Q: A phenylalanine in one of the target's loops has three nanobody side chains gathered around it. The target is a GGDEF domain-containing protein from Vibrio rotiferianus, possibly just one domain of it.

Target sequence: MRNQASSMITGIDDFKAINDTYGHSAGDAILKEFAIRVKGHTRNTDIFSRFGGEEFILLIPNTFLATANKKAQKILQSISMEPFVIDGKVINVTSSIGVAEGNFNDNFNLDALISNADKALYSAKMNGKNRVEVYKL

Starting nanobody (VHH): QVQLVESGGGLVQAGGSLRLSCAASGSKFTILEMGWYRQAPGKQRELVATIHMLGSTNYADSVKGRFTISRDNAKNTVYLQMNSLKPEDTAVYYCRHDVIVELVLYEYWGQGTQVTVSS

A model of the two together, with the target as the first chain:
């Protein structure tokens, strides 16, 4: 069986600074709203899960890299262009997103797909944040 | 399917240490996140610690500095090293993993292991 899939790992830029400025309660509220916005760009067949303290993973079955990149760009803009309103305060948040493509044959092991998206996320953070990077094969 | 088996619980005096293990077994699975939760009598189940597949960890405030989560990817096993144990740490400890099997995300729980810390 051939399965084309893409992954992205997305994280909130400068989340420690947000917590330091507004407190951990506000940081938790920002995480909740961030997850709601990302989930709003997902289909029922997608896997969306928290992946770390401020990072989330999205696995997108039957999806080529170009389509996943378009979705990542929409997520990026949803986070940066619409401010977060927490306890009446307007907080501007950006995200970094790493995107990768893979093929899920019989083994169903996703390690390489996830690892490649993480490498791309690292590149996005190193290249200025608030951006999508695609893992190049 | 994936099965989680906890071990390492028991009775220990305050100030002592225990090491919990949770081994995941099954075929063709990927674990996104491994974690430990606990539930004391009459209380809600609470997060203790998590570690995701790329190594990032998270701890409840009540255990920071005393508990350490770690993993052995070759054995699909997560560990919880519990030092400086207090009577308040008495609970049933559950491992919980987010696992992908055949492109479906599942939540798996262990059966729980009792940790009792005597004063």
């Amino acid at each position: 069986m051939r399965n084309q899939a893409s992954s992205m790992i997305t994280g909130i830029d400068d989340f420690k600074a947000i917590n330091d400025t507004y407190g951990h309660s506000a940081g938790d509220a920002i995480l909740k709203e961030f997850a709601i916005r990302v989930k709003g760009h997902t289909r029922n067949t997608d896997i969306f899960s928290r992946f770390g303290g401020e990072e989330f993973i999205l696995l997108i079955p039957n999806t080529f890299l170009a389509t996943a990149n378009k979705k990542a760009q929409k997520i990026l803009q949803s986070i940066s262009m619409e401010p977060f309103v927490i306890d009446g305060k307007v907080i501007n948040v950006t995200s970094s997103i790493g995107v990768a493509e893979g093929n899920f044959n019989d083994n169903f092991n996703l390690d390489a797909l996830i690892s490649n998206a993480d490498k791309a996320l690292y590149s996005a953070k190193m290249n200025g944040k608030n951006r999508v990077e695609v893992y190049k094969l | 399917q994936v099965q989680l088996v906890e071990s390492g619980g028991g009775l220990v005096q305050a100030g002592g240490s225990l090491r919990l293990s949770c081994a995941a077994s099954g075929s063709k699975f990927t674990i996104l996140e491994m974690g430990w939760y606990r539930q004391a009598p009459g209380k809600q189940r609470e997060l203790v610690a998590t570690i995701h597949m790329l190594g990032s960890t998270n701890y409840a405030d009540s255990v920071k500095g005393r508990f350490t989560i770690s993993r052995d990817n070759a054995k699909n096993t997560v560990y919880l090293q519990m030092n400086s144990l207090k009577p308040e740490d008495t609970a049933v400890y559950y491992c919980r993993h987010d696992v992908i099997v055949e492109l479906v995300l599942y939540e798996y729980w262990g059966q729980g292991t009792q940790v009792t810390v005597s004063s």

How do the two fit together?

A: That residue is the target's Phe51, and around it sit His52, Met53 and Leu54 of the binder's CDR2. CDR1 and CDR3 rest on the target's hydrophobic Ile47, Ile57, Phe104 and Leu110. Numbering runs sequentially along each chain, without an antibody scheme. All structures here are computed, and every verdict rests on predicted interface scores instead of measured affinities. Each mutant is compared with the parent sequence, meaning the best design so far.

Q: What does E102W do in CDR3, where Glu102 only grazes the target's Phe108?

A: The mutant is about level with the parent sequence and is not kept. Trp102 finds no lasting contact, so its large ring seems to add nothing to the interface.

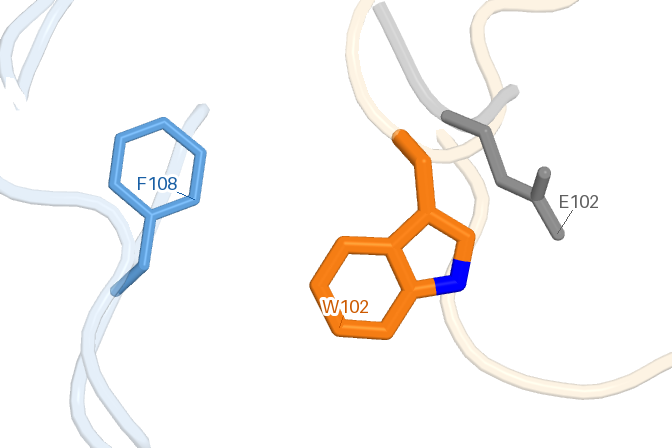
E102W near the target's Phe108, with the old side chain in gray, the new one in orange and the target in blue. The close-ups each come from a single predicted structure, whose polar contacts are dashed; a bond that most other predictions lack is treated as absent in the text.

Q: Lys28 in CDR1 lightly brushes the target's Asp106 and Asn107. How does K28H fare?

A: It underperforms in silico. No reliable pose emerges, so its contacts are unknown. Histidine is shorter and mostly neutral, and may lose a loose attraction to the target's aspartate.

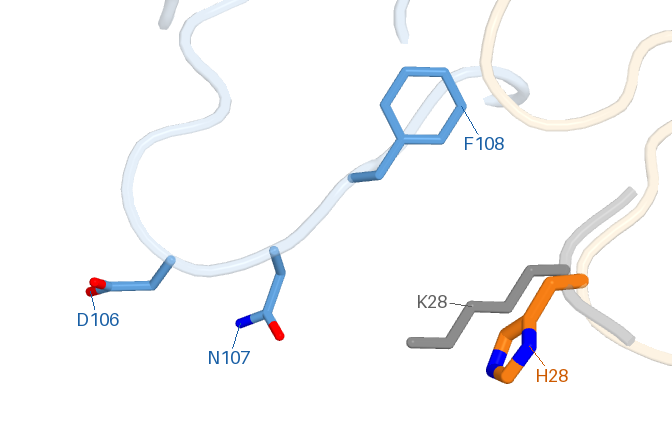
K28H beside the target's Asp106, Asn107 and Phe108.

Q: What about L105E? Leu105 in CDR3 lies against the target's Ile47.

A: That mutation is computed to be unfavorable, and the binder's placement becomes uncertain. A carboxylate is probably costly to strip of water beside a hydrocarbon side chain.

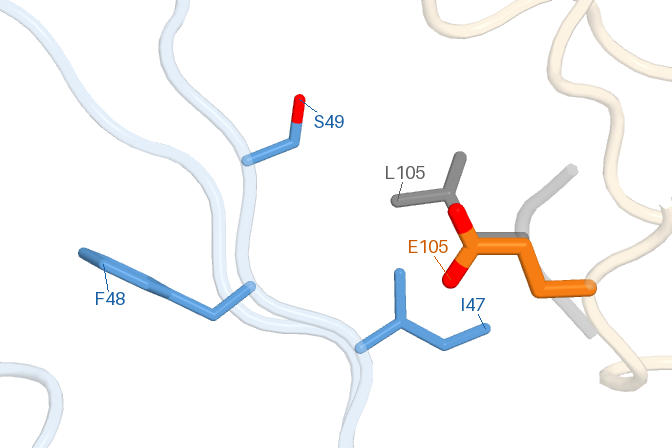
L105E with the target's Ile47, Phe48 and Ser49.

Q: Ser56 in CDR2 just reaches the target's Gly53. What happens with S56I?

A: The mutant is inferior by the score. There is no dependable structure to inspect, but a branched, nonpolar group may be ill suited to a spot near the target's acidic Glu55.

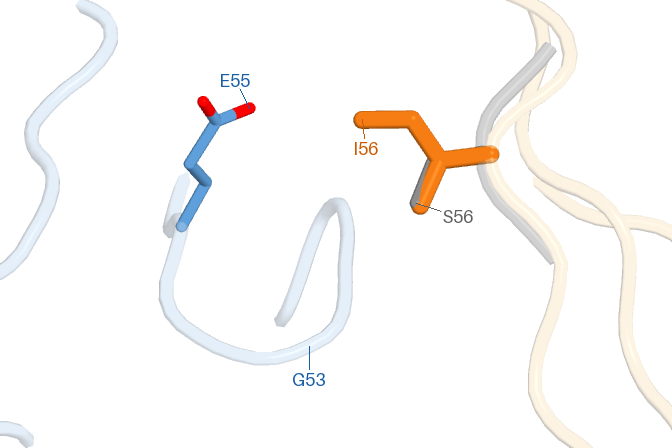
S56I overlaid on the earlier pose, near the target's Gly53 and Glu55.

Q: And V104A, at a CDR3 valine in marginal contact with the target's Ile47?

A: It is computed to be about neutral, and the parent sequence stays. Ala104 keeps the same faint contact, suggesting that valine's extra carbons contribute little.

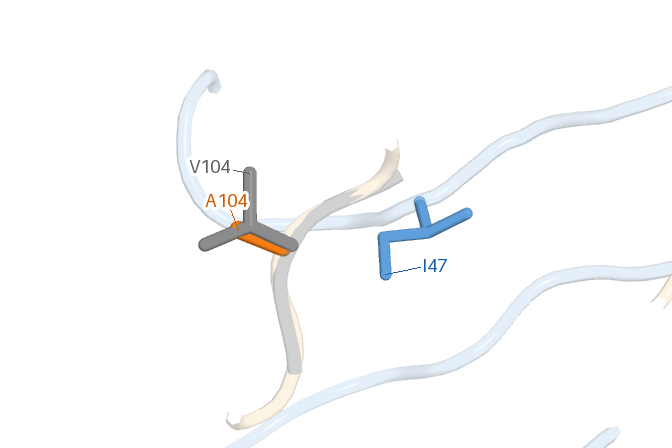
V104A next to the target's Ile47.

Q: Suppose V104A comes with M53I and L54F. The binder's Met53 and Leu54 share the target's Phe51, and also touch its Ile114 and Asp118, respectively.

A: Together they underperform in silico, with no trustworthy pose. Since V104A alone changes little, suspicion falls on the CDR2 pair, whose new branching and bulk may fit poorly. Neither can be blamed individually.

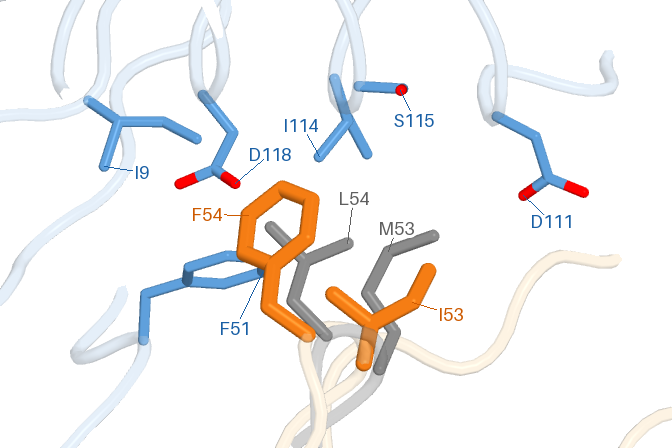
L54F and M53I overlaid on the earlier pose, with target residues including Phe51, Ile114 and Asp118.

Q: How about K28R, L32P and L103I? Lys28 has its light contacts, Leu32 in CDR1 meets the target's Ile57, and Leu103 in CDR3 meets its Phe104 and Leu110.

A: By the score, this combination is inferior. The complex is too uncertain to read. Proline could distort CDR1, or isoleucine could disturb the CDR3 packing, but the effects cannot be separated.

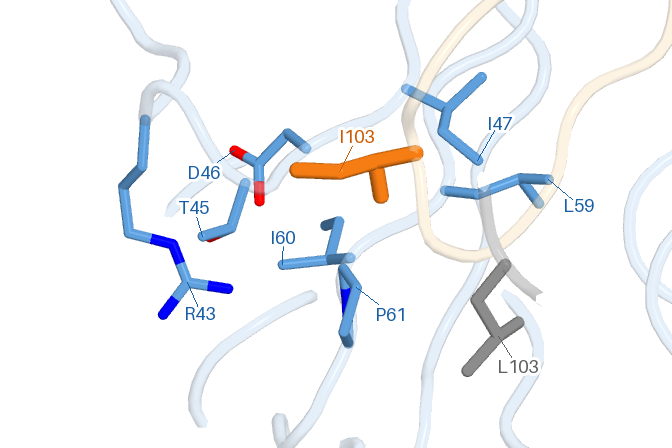
L103I overlaid on the earlier pose, with target residues including Ile47, Leu59 and Pro61.

Q: What of L54T, E102S and L105F? Leu54 rests on the target's Phe51 and Asp118, Glu102 skims its Phe108, and Leu105 covers its Ile47.

A: The set is computed to be unfavorable and gives no clear binding arrangement. Threonine may be too short to cover the target's Phe51, though either accompanying mutation could also be responsible.

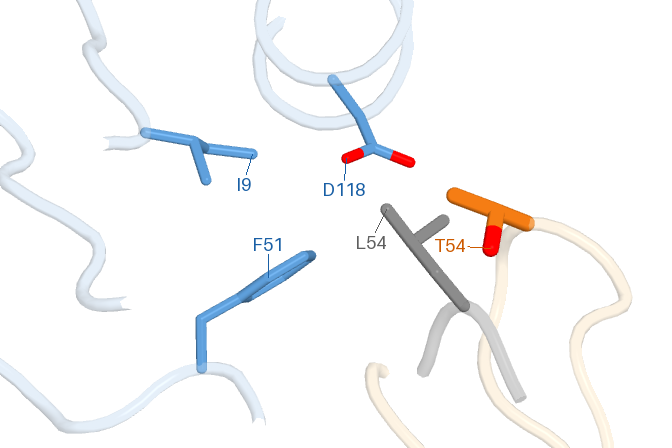
L54T with the target's Ile9, Phe51 and Asp118.

Q: What does S56R make of that serine at the edge of the target's Gly53?

A: It outperforms the parent sequence in silico and is carried forward. Arg56 forms salt bridges with the target's Glu55 and Asp118, while the binder's Leu54 gains packing against the target's Ile114 and Ser115. Arginine's reach and positive charge probably suit this acidic pair, and isoleucine offers neither.

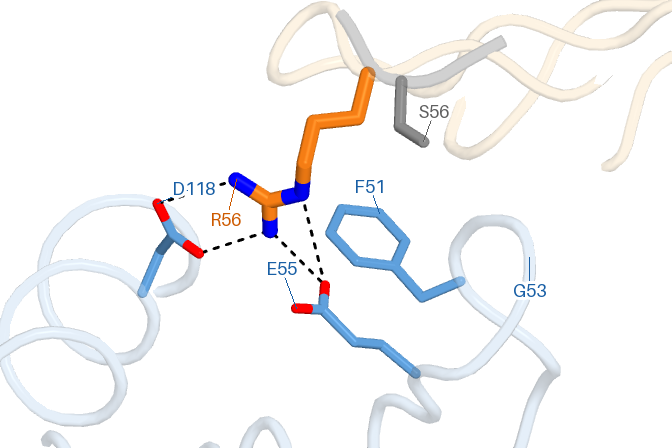
S56R among the target's Phe51, Gly53, Glu55 and Asp118.

Q: Take H52L, R56K and I100T together. His52 leans on the target's Phe51, Arg56 holds those salt bridges, and Ile100 in CDR3 contacts the target's Ile47 and Leu110. What results?

A: A mutant far inferior by the score, with no credible pose. Lysine keeps the charge but may bridge the acids less well, leucine removes a polar ring, and threonine brings a hydroxyl to a hydrophobic patch. Any of these could matter.

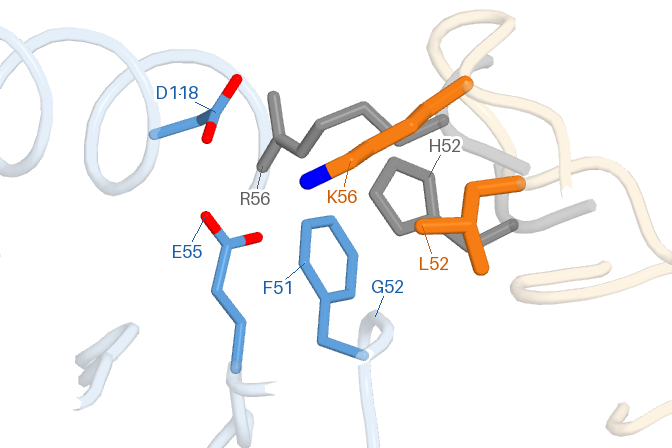
R56K and H52L with the target's Phe51, Gly52, Glu55 and Asp118.

Q: And H52D alone, replacing the histidine against the target's Phe51?

A: It is computed to be strongly unfavorable. Its contacts cannot be assigned, but a negative charge plausibly sits badly beside an aromatic ring and near the target's acidic residues.

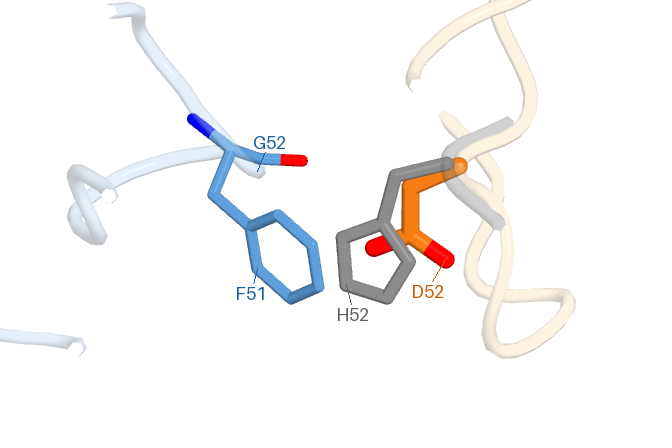
H52D beside the target's Phe51 and Gly52.

Q: Thr30 in CDR1 touches the target's Leu110. How does T30I compare?

A: It underperforms in silico, so threonine stays. Ile30 still touches the same leucine, and the contacts do not explain the difference. The lost hydroxyl is one possibility.

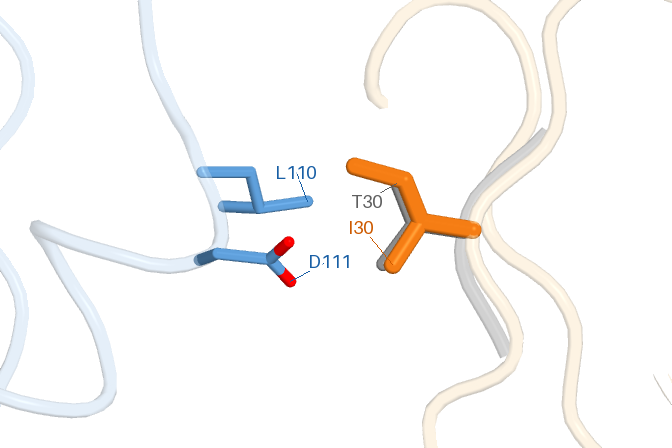
T30I near the target's Leu110 and Asp111.

Q: In the current parent sequence, Leu103 sits against the target's Phe104. What does L103W do?

A: This mutant is superior by the score and becomes the parent sequence, retaining Arg56. Trp103 spreads across the target's Ala5, Leu59, Ile60, Pro61, Phe108 and Leu110. Its broad indole ring appears to fill a hydrophobic area that leucine cannot span.

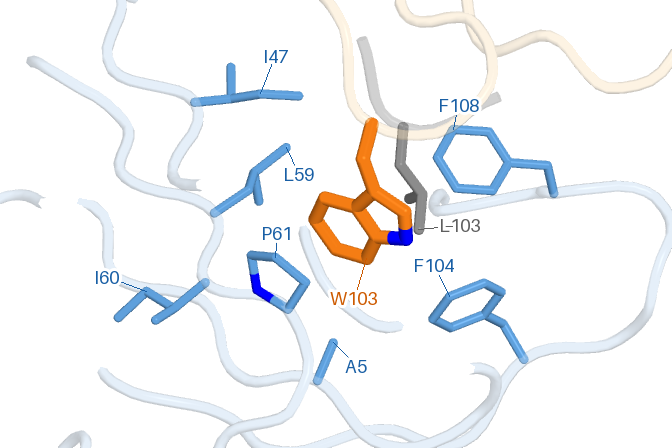
L103W with target residues including Ala5, Leu59, Ile60, Pro61 and Phe108.

Q: What if W103E puts glutamate where tryptophan makes those contacts?

A: It underperforms by a wide margin in silico, leaving the pose unresolved. The likely cost is both the missing ring and a charge facing nonpolar residues.

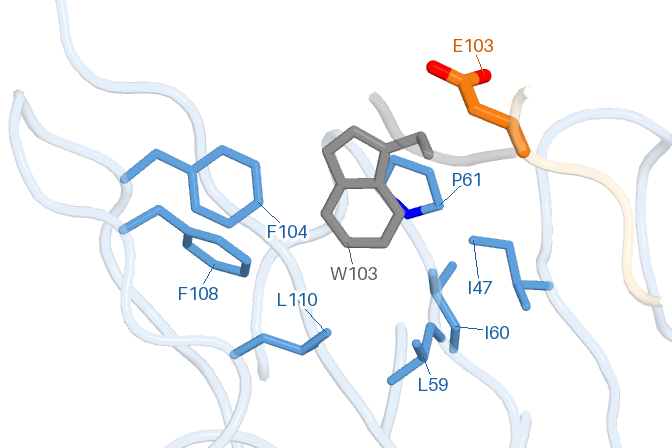
W103E with target residues including Leu59, Phe104, Phe108 and Leu110.

Q: How do M53F, I100F and E102W fare together? Met53 contacts the target's Phe51, Asp111 and Ile114, Ile100 contacts its Ile47 and Leu110, and Glu102 has no stable partner.

A: They are computed to be highly unfavorable, and no reliable complex appears. Crowding by the rings at binder positions 53 or 100 is plausible, but this mutant cannot distinguish them.

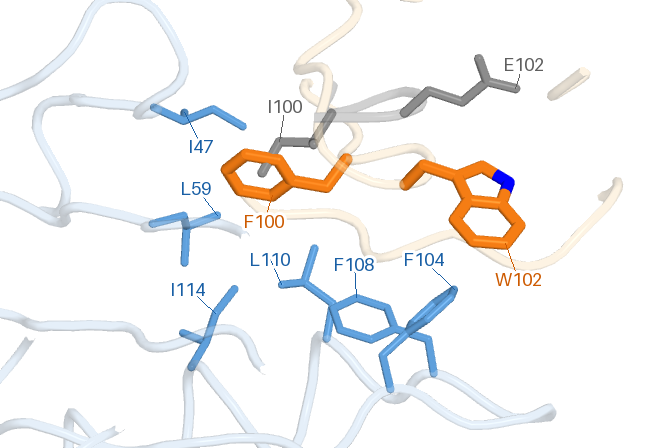
I100F and E102W with target residues including Ile47, Phe108 and Leu110.

Q: The binder's Leu54 now lies against the target's Phe51, Ile114, Ser115 and Asp118. What about L54Y?

A: By the score it is far inferior. Tyr54 keeps those neighbors and even adds a hydrogen bond to the backbone of the target's Ser115. Elsewhere, however, the binder's Leu32 loses contact with the target's Phe51, and Trp103 with the target's Ile60. Accommodating the rigid ring may shift the whole binder, outweighing the local gain.

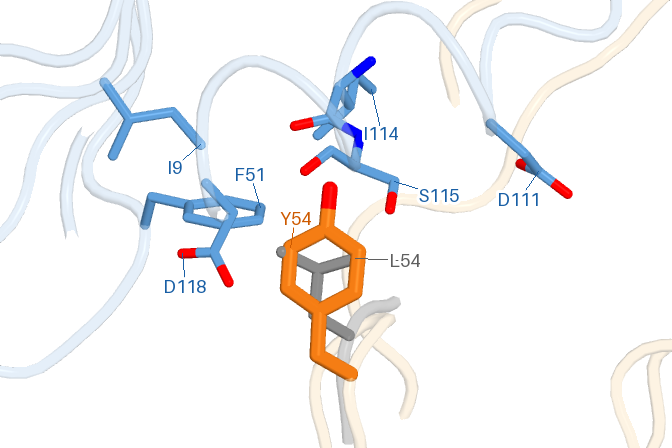
L54Y with target residues including Phe51, Ile114, Ser115 and Asp118.

Q: What does I100F do by itself, at the contact with the target's Ile47 and Leu110?

A: It underperforms heavily in silico, again without a dependable pose. This mutation alone is therefore enough for a large predicted loss, perhaps because the space fits isoleucine but not a phenyl ring. The effect of M53F remains unknown.

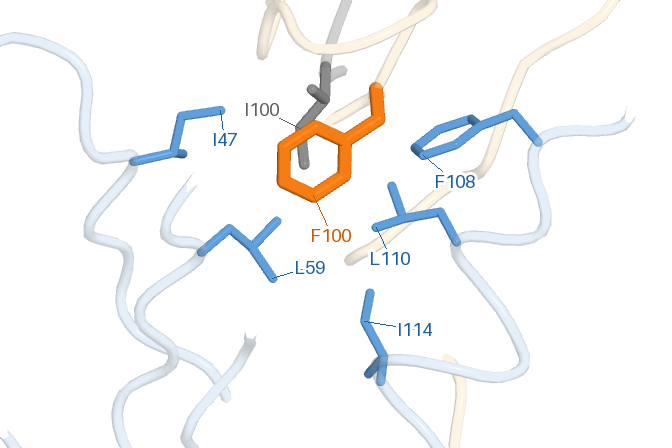
I100F with target residues including Ile47, Leu59 and Leu110.

Q: And H52N, M53L and L54M together? All three original residues touch the target's Phe51, with Met53 and Leu54 also reaching its helix around Ile114.

A: The combination is computed to be favorable and is kept. Asn52 stays against the target's Phe51 and hydrogen-bonds to its backbone, as histidine does in the starting design. Leu53 and Met54 keep their predecessors' partners, while Arg56 adds packing against the target's Glu55, and Trp103 against its Ile47. A subtly better CDR2 fit may settle the whole interface, but no single mutation can take the credit.

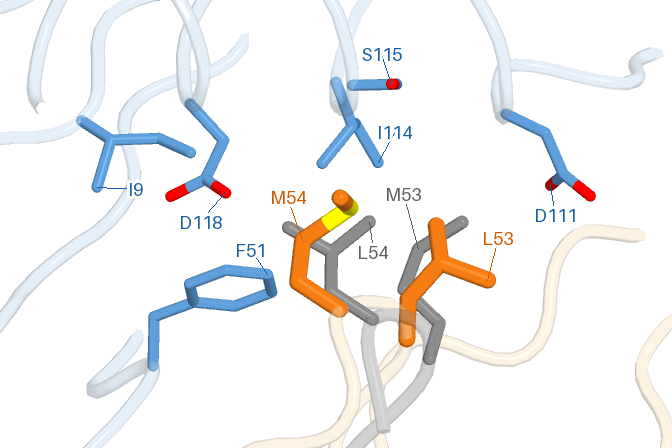
L54M and M53L with target residues including Phe51, Asp111, Ile114 and Asp118.

Q: Which design is best overall?

A: The one carrying H52N, M53L, L54M, S56R and L103W. It is far superior to the start by the score, and its interface is predicted with confidence, although real binding is untested.

Final sequence: QVQLVESGGGLVQAGGSLRLSCAASGSKFTILEMGWYRQAPGKQRELVATINLMGRTNYADSVKGRFTISRDNAKNTVYLQMNSLKPEDTAVYYCRHDVIVEWVLYEYWGQGTQVTVSS

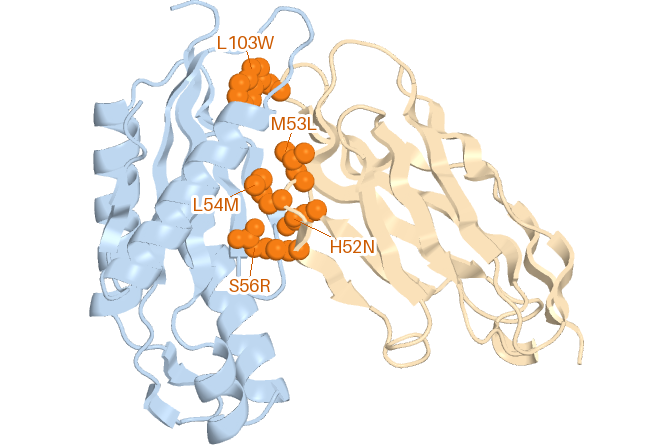
The final complex, with the target in pale blue, the binder in pale orange and side chains that differ from the start as orange spheres.

Q: So what does this target want from a binder?

A: The predictions favor a large aromatic residue at binder position 103, covering the target's hydrophobic patch around Leu59, Pro61 and Phe108, and arginine at 56, pairing with its Glu55 and Asp118. Around the target's Phe51, they favor a neutral hydrogen-bonding residue at binder position 52 and flexible, nonaromatic hydrophobic residues at 53 and 54.

They also favor keeping the binder's Ile100 and Leu105 against the target's Ile47, Leu32 against its Phe51 and Ile57, and Lys28 beside its Asn107. The binder's Thr30 is preferred to isoleucine and, in the final model, hydrogen-bonds to the backbone of the target's Phe108 and Leu110. Binder positions 102 and 104 seem to matter little, judging by one isolated mutation each.

The predictions argue against acidic residues at binder positions 52, 103 and 105, isoleucine at 56, tyrosine at 54 and phenylalanine at 100. Extra bulk appears to help only where the target has room for it.